# Designing an antibody Fv against bacterial aspartate 1-decarboxylase

Target sequence: MMRTIAKSKLHGLRVTATDLNYGGSLTLDADLLKAADLVAGERVQVVNLNNGHRLETYVIEGPAGSGECILNGPAALRGSPGDIVHVISYGLYPDGEDTRGLPKSVVVDESNRPLPG

Starting heavy (HC) and light (LC) chains, each numbered sequentially: VH: DVQLQESGPSLVKPSQTLSLTCSVTGDSITVSSWSWIRKFPGNRLEYMGFVYSDGSTSYNPSLKSRISITRDTSKNQYYLDLNSVTTEDTATYYCANRALAYWGQGTLVTVSA VL: DIVLTQSPATLSVTPGNSVSLSCRASQSVSIRLHWYQQKSHESPRLLIKYISQSASGIPSRFSGSGSGTDFTLSINSVETEDFGMYFCQQHSEDPWTFGGGTKLEIK

Modelled complex:
């Protein structure tokens, strides 16, 4: 049996922009992708703390160090600039695999920069 | 709060290497990307290049053969080396984070014989 | 490289009046257009991000608009502290580029 287990979580990201006229996705600063063990194209769940919306989309890479967190296309209807979101990735793990250290949790500062640790 | 400060010589002779230091406080240079920008006497700004959080670099193609950006994570500093300078490299040099939200005060470097 | 063309190069205004500064891109930059202010002897200051969002601590008299290739920075009721240089900047494509600037000066 394969289990879907949370792999990583970006905690407390601020939405920096929305772009309704772009293809549906979530743009994240490349430094955030690296910190959260994400690759471009990876499926993520976005949970919006300001309005309670939950959506699934895929990530695309934004400029490193930009702090970008952009809701694109249909995702733009699920939040506004300044909203606080969590971004969660999931992995498939065989039953019995040791997942006790998951998810990798990444906390950010007010500018969406990953904090050490 | 993040603060950046440029340091280095204010005068460099043609054909030499221009070398500048950016000292960063209030943030670790290993968790973000950091850049160099210069402003020419005519108020033209040029994004010179940057170093990623993992230490890899990206340079403006117009400078690629002459520019090097390095860092010393133990000192929380990063550096600009610009080789083979000419009088056209006279400018005010700024360090900044990649997103250009935090800037140093800038340092004027004059290239003249 | 994406060329950003700002006009006018110099804009003279009496304090209290409103102005608009233009930035035109040689190709679409999507929403990745920022505006910076630089006063004499100071570093550039981020004013507007993503076309129309005010940066932290920026007075409400500054606003941005536009799309794709044509962008405007508006300053409603210019104050004496607003004089200086204004630059647009794109981060859609490397190398990141700046406009040539508009100097806002007292009439």
């Amino acid at each position: 049996m394969m289990r879907t287990i949370a792999k990583s979580k970006l905690h407390g990201l601020r939405v920096t922009a929305t772009d309704l006229n772009y293809g549906g996705s979530l743009t994240l600063d490349a430094d955030l992708l690296k910190a959260a063990d994400l690759v471009a194209g990876e499926r993520v769940q976005v949970v919006n703390l300001n309005n309670g919306h939950r959506l699934e989309t895929y990530v695309i890479e934004g400029p490193a160090g930009s702090g970008e967190c952009i809701l694109n296309g249909p995702a733009a209807l699920r939040g506004s600039p300044g909203d606080i979101v969590h971004v969660i990735s999931y992995g498939l793990y065989p039953d019995g695999e040791d997942t006790r250290g998951l998810p990798k949790s990444v906390v950010v500062d007010e500018s969406n920069r990953p904090l050490p640790g | 709060d993040v603060q950046l400060q440029e340091s280095g010589p204010s005068l460099v002779k043609p054909s030499q290497t221009l070398s500048l230091t950016c000292s960063v406080t209030g943030d670790s240079i290993t968790v973000s990307s950091w850049s160099w920008i210069r402003k020419f006497p005519g108020n033209r700004l040029e994004y010179m290049g940057f170093v990623y959080s993992d230490g890899s670099t990206s340079y403006n193609p117009s400078l690629k053969s002459r520019i090097s950006i390095t860092r010393d994570t133990s000192k929380n500093q990063y550096y600009l080396d610009l080789n083979s300078v000419t009088t056209e490299d006279t400018a005010t040099y700024y360090c900044a984070n990649r997103a250009l939200a935090y800037w140093g005060q800038g340092t004027l470097v004059t290239v003249s014989a | 490289d994406i060329v950003l063309t700002q006009s006018p190069a110099t804009l003279s205004v009496t304090p209290g009046n409103s102005v608009s500064l233009s930035c035109r891109a040689s190709q679409s930059v999507s929403i990745r257009l920022h505006w910076y202010q630089q006063k004499s002897h100071e570093s550039p200051r981020l004013l507007i991000k993503y076309i129309s969002q005010s940066a932290s601590g920026i007075p409400s008299r500054f606003s941005g608009s536009g799309s794709g290739t044509d962008f405007t920075l508006s300053i409603n009721s210019v104050e004496t502290e607003d004089f200086g240089m204004y630059f647009c900047q794109q981060h859609s494509e490397d190398p990141w580029t700046f406009g040539g600037g508009t100097k806002l000066e007292i009439k």

All structures and binding outcomes here are computed, and none is measured.

## CDR-H1 and CDR-L1

Do two replacements, S to P at HC position 33 and S to T at LC position 30, help or hurt binding? They are predicted to help, and this mutant becomes the parent for what follows.

HC P33 packs against target G65, whereas S hydrogen-bonded to target D31. LC T30 gives up a hydrogen bond to target D19 and just grazes target Y22. HC S32 gains packing on target R113, while HC S53 and R98 lose contacts. Packing may outweigh the lost bonds, but neither replacement can be credited alone.

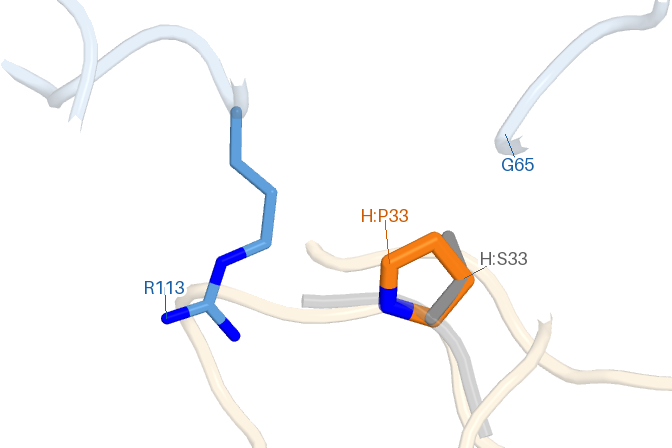
S to P at HC position 33 near target G65 and R113, with the old side chain (overlaid on the new pose) gray, the new one orange and target residues blue. In every panel, a dashed line is a polar contact in that particular model; the text goes by what most predictions agree on, which may be fewer bonds.

## Around target E68 and R113

With D to I at HC position 27 and Y to L at LC position 50, does the mutant gain or lose affinity? It loses much of its predicted affinity, and the parent stays.

In the parent, HC D27 forms a salt bridge with target R113. LC Y50 packs on target T16, A17 and E68 and hydrogen-bonds to E68. Neither new side chain can make those polar contacts. The mutant cannot be placed reliably, so its own contacts are unknown.

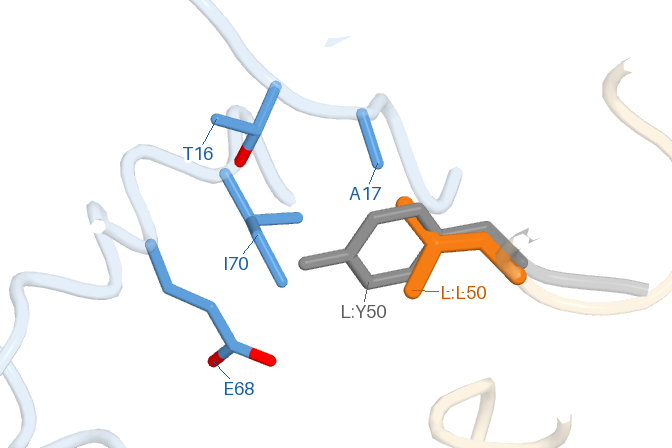
Y to L at LC position 50, overlaid on the parent's pose by target T16, A17, E68 and I70.

In what direction, if any, do R to Y at HC position 98 and H to N at LC position 91 move binding? Sharply downward in the prediction, so neither is kept.

HC R98 hydrogen-bonds to the backbone of target A64 and packs on G65, while LC H91 hydrogen-bonds to target E68. No dependable pose emerges. Perhaps Y lacks R's flexible reach, or N is too short.

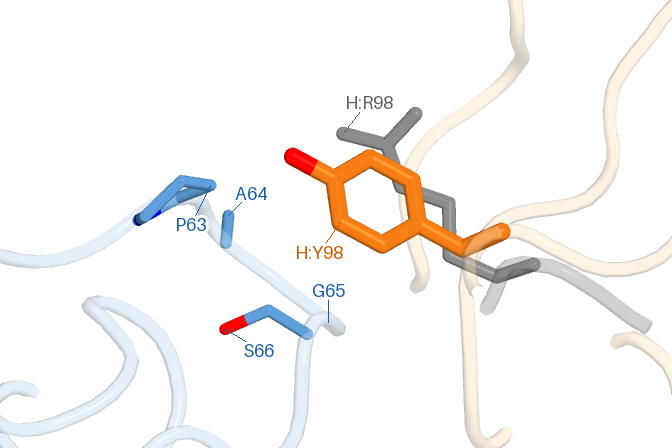
R to Y at HC position 98 beside target P63, A64, G65 and S66.

Is S to E at HC position 32, with Y to N at LC position 50, affinity-enhancing, reducing or neutral? It is modelled as strongly affinity-reducing, and the parent stands.

HC S32 packs on and hydrogen-bonds to target R113. E could in principle pair with that positive charge, but the pose is too uncertain to tell. The mutant also lacks the LC Y50 ring.

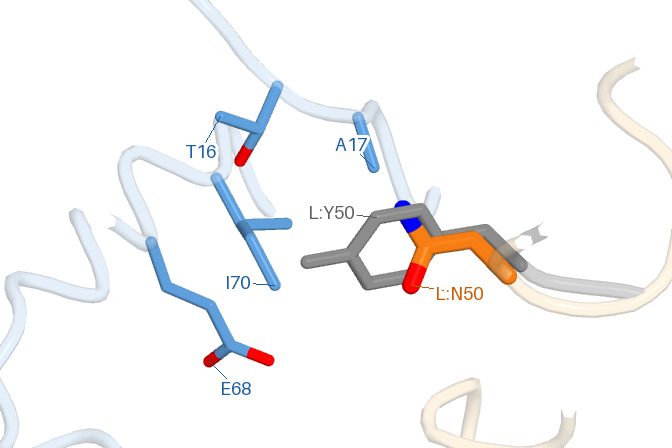
Y to N at LC position 50, superimposed on the parent's pose near target T16, A17 and E68.

Do Y to K at HC position 52 and Y to T at LC position 50 improve complementarity? No, predicted binding worsens greatly, and both are dropped.

Two rings disappear together: HC Y52, which packs on target A64, and LC Y50. Flexible K and short T probably cover those surfaces poorly, though there is no trustworthy pose to check.

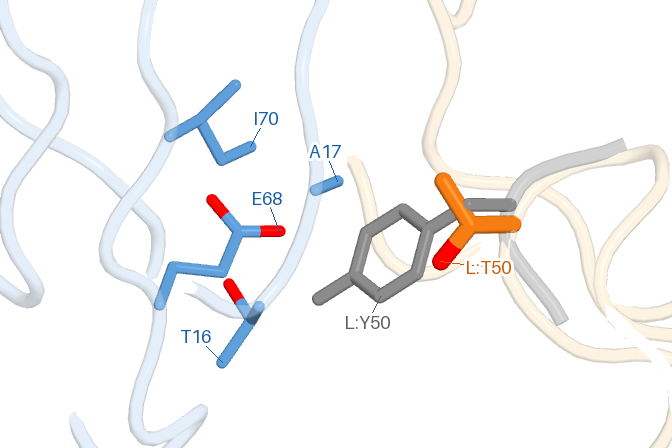
Y to T at LC position 50, set on the parent's pose beside target T16, A17 and E68.

Does Y to N at LC position 50, on its own, help or hurt? It is predicted to hurt badly, leaving the parent in place.

This single replacement is enough to leave the pose unresolved. N can donate a hydrogen bond, but is probably too small to cover target T16 and A17 while reaching E68. The earlier mutant carrying it therefore says little about E at HC position 32.

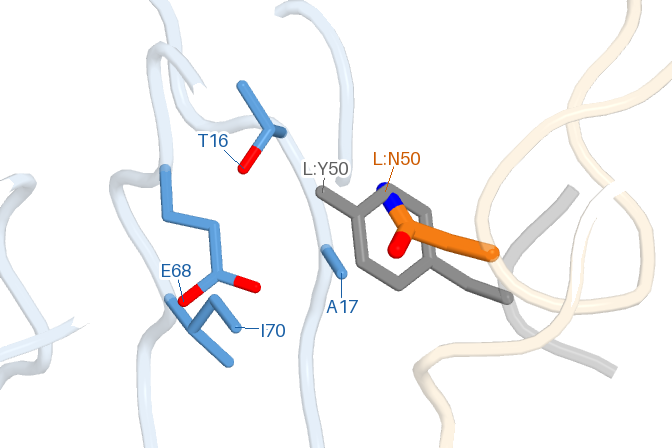
Y to N at LC position 50 with target T16, A17, E68 and I70.

Do I to R at LC position 31 and R to Y at LC position 32 gain or lose affinity? The computed affinity falls steeply, and the parent is retained.

LC I31 packs on target D19 and I70. LC R32 packs on target P63 and E68 and forms a salt bridge with E68. The mutant has no reliable pose, suggesting that a charge moved one position along cannot stand in for these contacts.

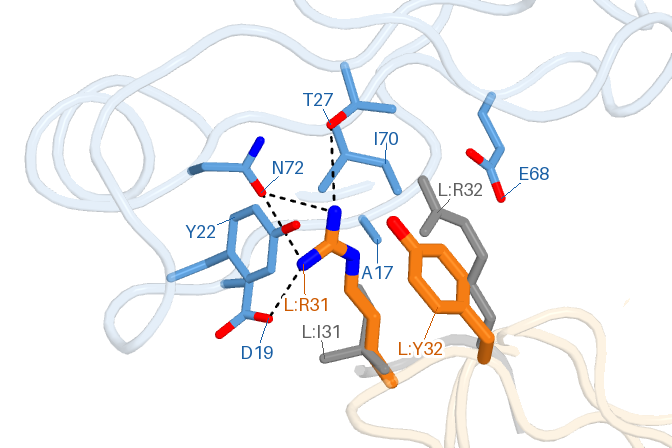
I to R at LC position 31 and R to Y at LC position 32 near target D19, E68 and I70.

Which way, if any, do D to P at HC position 27 and Y to P at LC position 50 shift binding? Far downward, by prediction, so neither carries forward.

P can supply neither the salt bridge to target R113 nor the hydrogen bond to target E68, and it may distort both loops. The model finds no convincing placement.

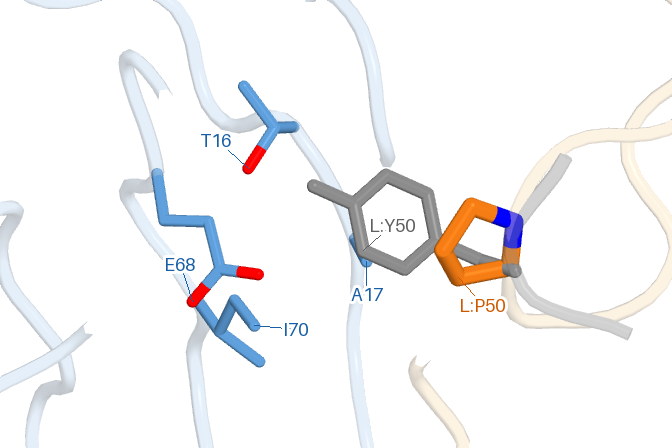
Y to P at LC position 50, laid over the parent's pose at target T16, A17 and E68.

How would you categorise F to I at HC position 50 with R to F at LC position 32? It is predicted to be strongly affinity-reducing, and is set aside.

HC F50 has no steady target contact, so the likelier cause is losing the salt bridge from LC R32 to target E68. With the pose uncertain, an indirect effect of the HC replacement remains possible.

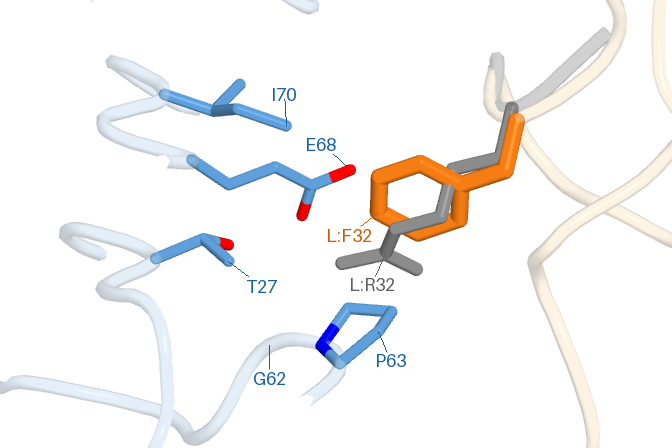
R to F at LC position 32, overlaid on the parent's pose near target P63, E68 and I70.

## The HC loops and neighbouring LC positions

Do T to K at HC position 30 and S to Y at HC position 32 improve the fit? No, modelled binding is about the same, so the parent stays.

HC position 30 makes no steady contact either way. HC Y32 still packs on target R113 but lacks the hydrogen bond S made, suggesting that this bond is dispensable.

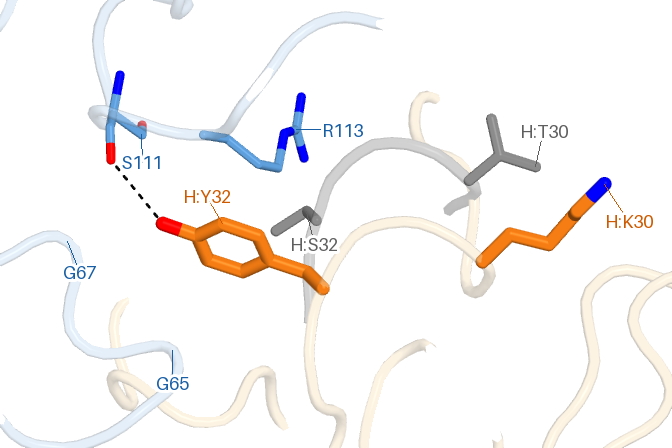
T to K at HC position 30 and S to Y at HC position 32 near target S111 and R113.

Does A to P at HC position 99 help or hurt? It is predicted to help greatly, and the mutant becomes the parent.

A only brushes target S66, and P only brushes G65 and S66. Meanwhile HC Y52 trades packing on target A64 for a hydrogen bond to target D31. Direct contacts hardly explain so large a gain; P may hold CDR-H3 in a favorable shape.

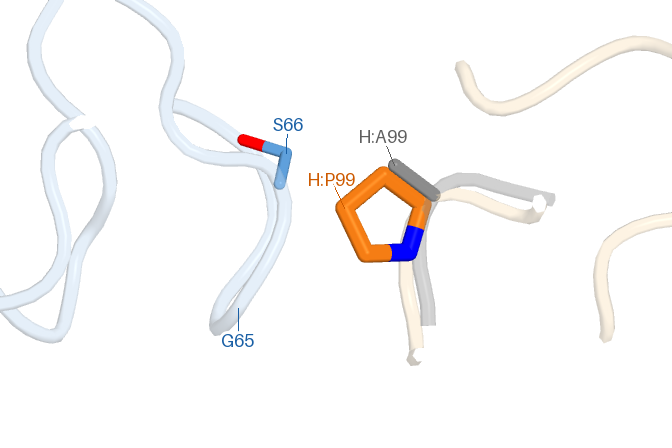
A to P at HC position 99 beside target G65 and S66.

Is affinity gained or lost with R to M at LC position 32 and S to D at LC position 92? Predicted affinity drops heavily, and the parent holds.

M is long like R but cannot form the salt bridge with target E68. LC S92 scarcely meets target P63, and D there might add repulsion from E68. No credible pose is available to confirm either idea.

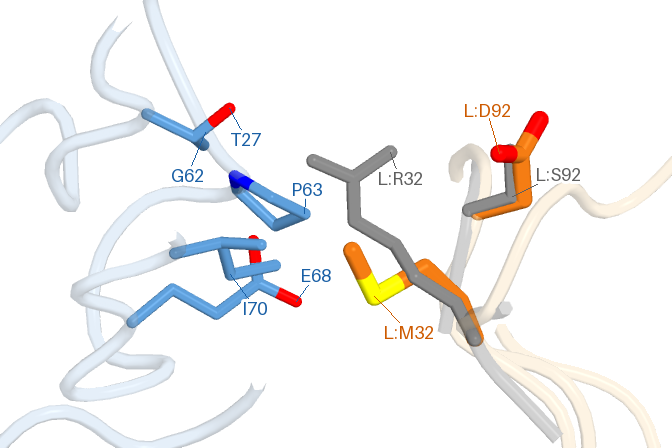
R to M at LC position 32 and S to D at LC position 92, placed on the parent's pose near target P63 and E68.

In what direction, if any, do T to S at HC position 30 and S to G at HC position 32 take binding? Upward in the prediction, making this mutant the parent.

HC position 30 still has no steady contact, and G32, like S in this parent, only skims target R113. LC Y50 loses its packing on target E68. The contacts do not explain the gain.

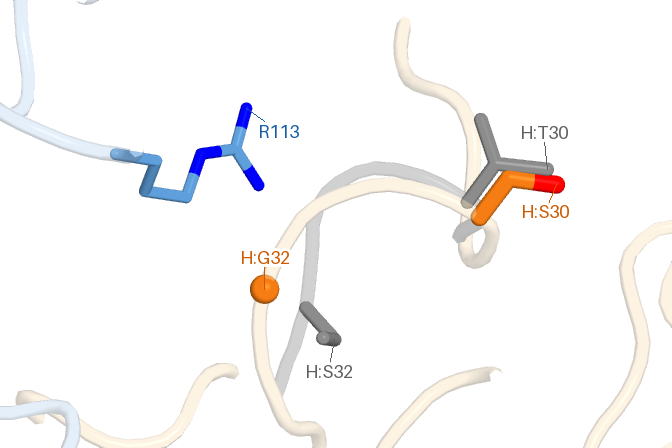
T to S at HC position 30 and S to G at HC position 32 near target R113.

Is P to Y at HC position 33, with T to S at LC position 30, enhancing, reducing or neutral? It is computed to reduce affinity, and is not adopted.

HC P33 packs only on target G65, whereas Y also packs on target A64 and D31 and hydrogen-bonds to D31. However, HC Y52 loses its hold on target D31, and LC W96 leaves target S66. LC S30 lightly touches target D19, where T had no steady contact. The new ring may simply displace a useful neighbour.

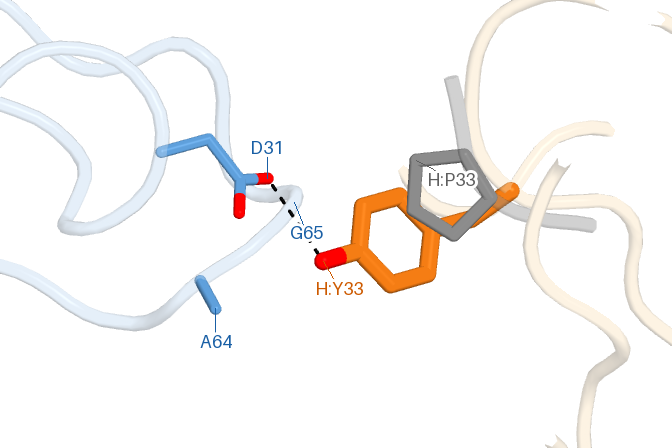
P to Y at HC position 33 with target D31, A64 and G65.

Do P to Q at HC position 33 and Y to R at HC position 52 improve complementarity? No, predicted binding worsens, and the parent remains.

HC Q33 keeps the packing on target G65 and adds a hydrogen bond to target D31. HC R52, despite its positive charge, makes no steady contact, whereas Y bonded to and packed on D31. LC Y50 regains packing on target E68, but LC H91 and W96 lose theirs on target P63 and S66. Again, reaching D31 from HC position 33 seems not to compensate.

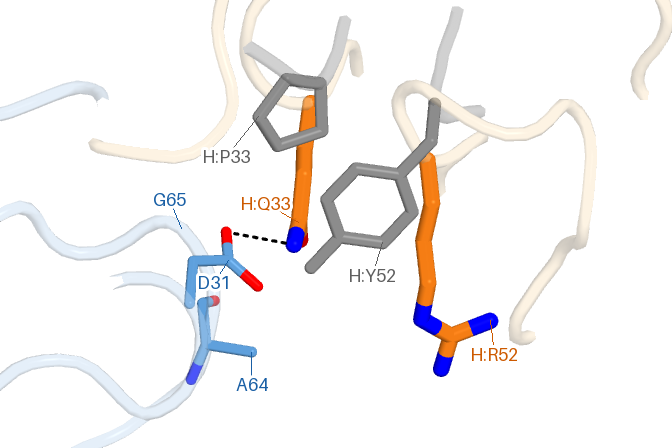
P to Q at HC position 33 and Y to R at HC position 52 near target D31, A64 and G65.

## What the target asks of a binder

The best design overall: VH: DVQLQESGPSLVKPSQTLSLTCSVTGDSISVGPWSWIRKFPGNRLEYMGFVYSDGSTSYNPSLKSRISITRDTSKNQYYLDLNSVTTEDTATYYCANRPLAYWGQGTLVTVSA VL: DIVLTQSPATLSVTPGNSVSLSCRASQSVTIRLHWYQQKSHESPRLLIKYISQSASGIPSRFSGSGSGTDFTLSINSVETEDFGMYFCQQHSEDPWTFGGGTKLEIK

It carries HC S30, G32, P33 and P99 with LC T30, and is predicted to bind far better than the start, in a confidently modelled pose.

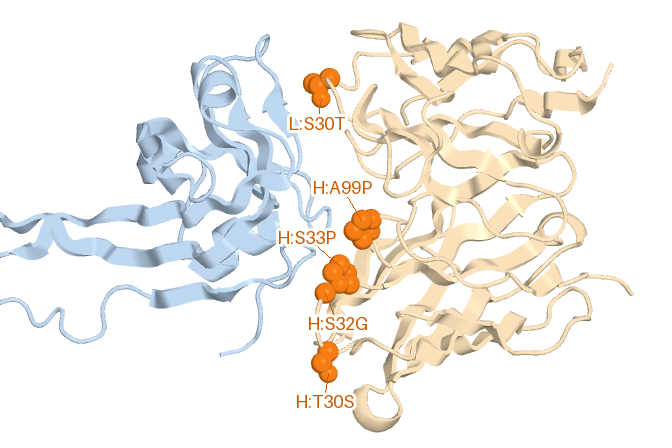
The final complex, with the target pale blue, the binder pale orange and side chains that differ from the start as orange spheres.

The predictions favor surrounding target E68 with a positive charge at LC R32 and hydrogen bonds from LC Y50 and H91. LC Y50 also lays its ring on target T16 and A17. LC I31 supplies packing on target D19 and I70, while the untested LC Q53 and W96 contact target T16 and S66, respectively.

On the HC, they favor P99, the clearest single gain, and compact P33 against target G65. The best design keeps Y52 on target D31, R98 reaching the target A64 backbone, and acidic D27 with nonpolar V31 at target R113. HC positions 30 and 32 tolerate variety, with the small S and G pair doing best.

The predictions argue against losing the LC Y50 ring or the LC R32 charge, and against trading HC P33 for a hydrogen bond to target D31. Only Y to N at LC position 50 is shown to harm predicted binding by itself; the other warnings rest on paired replacements.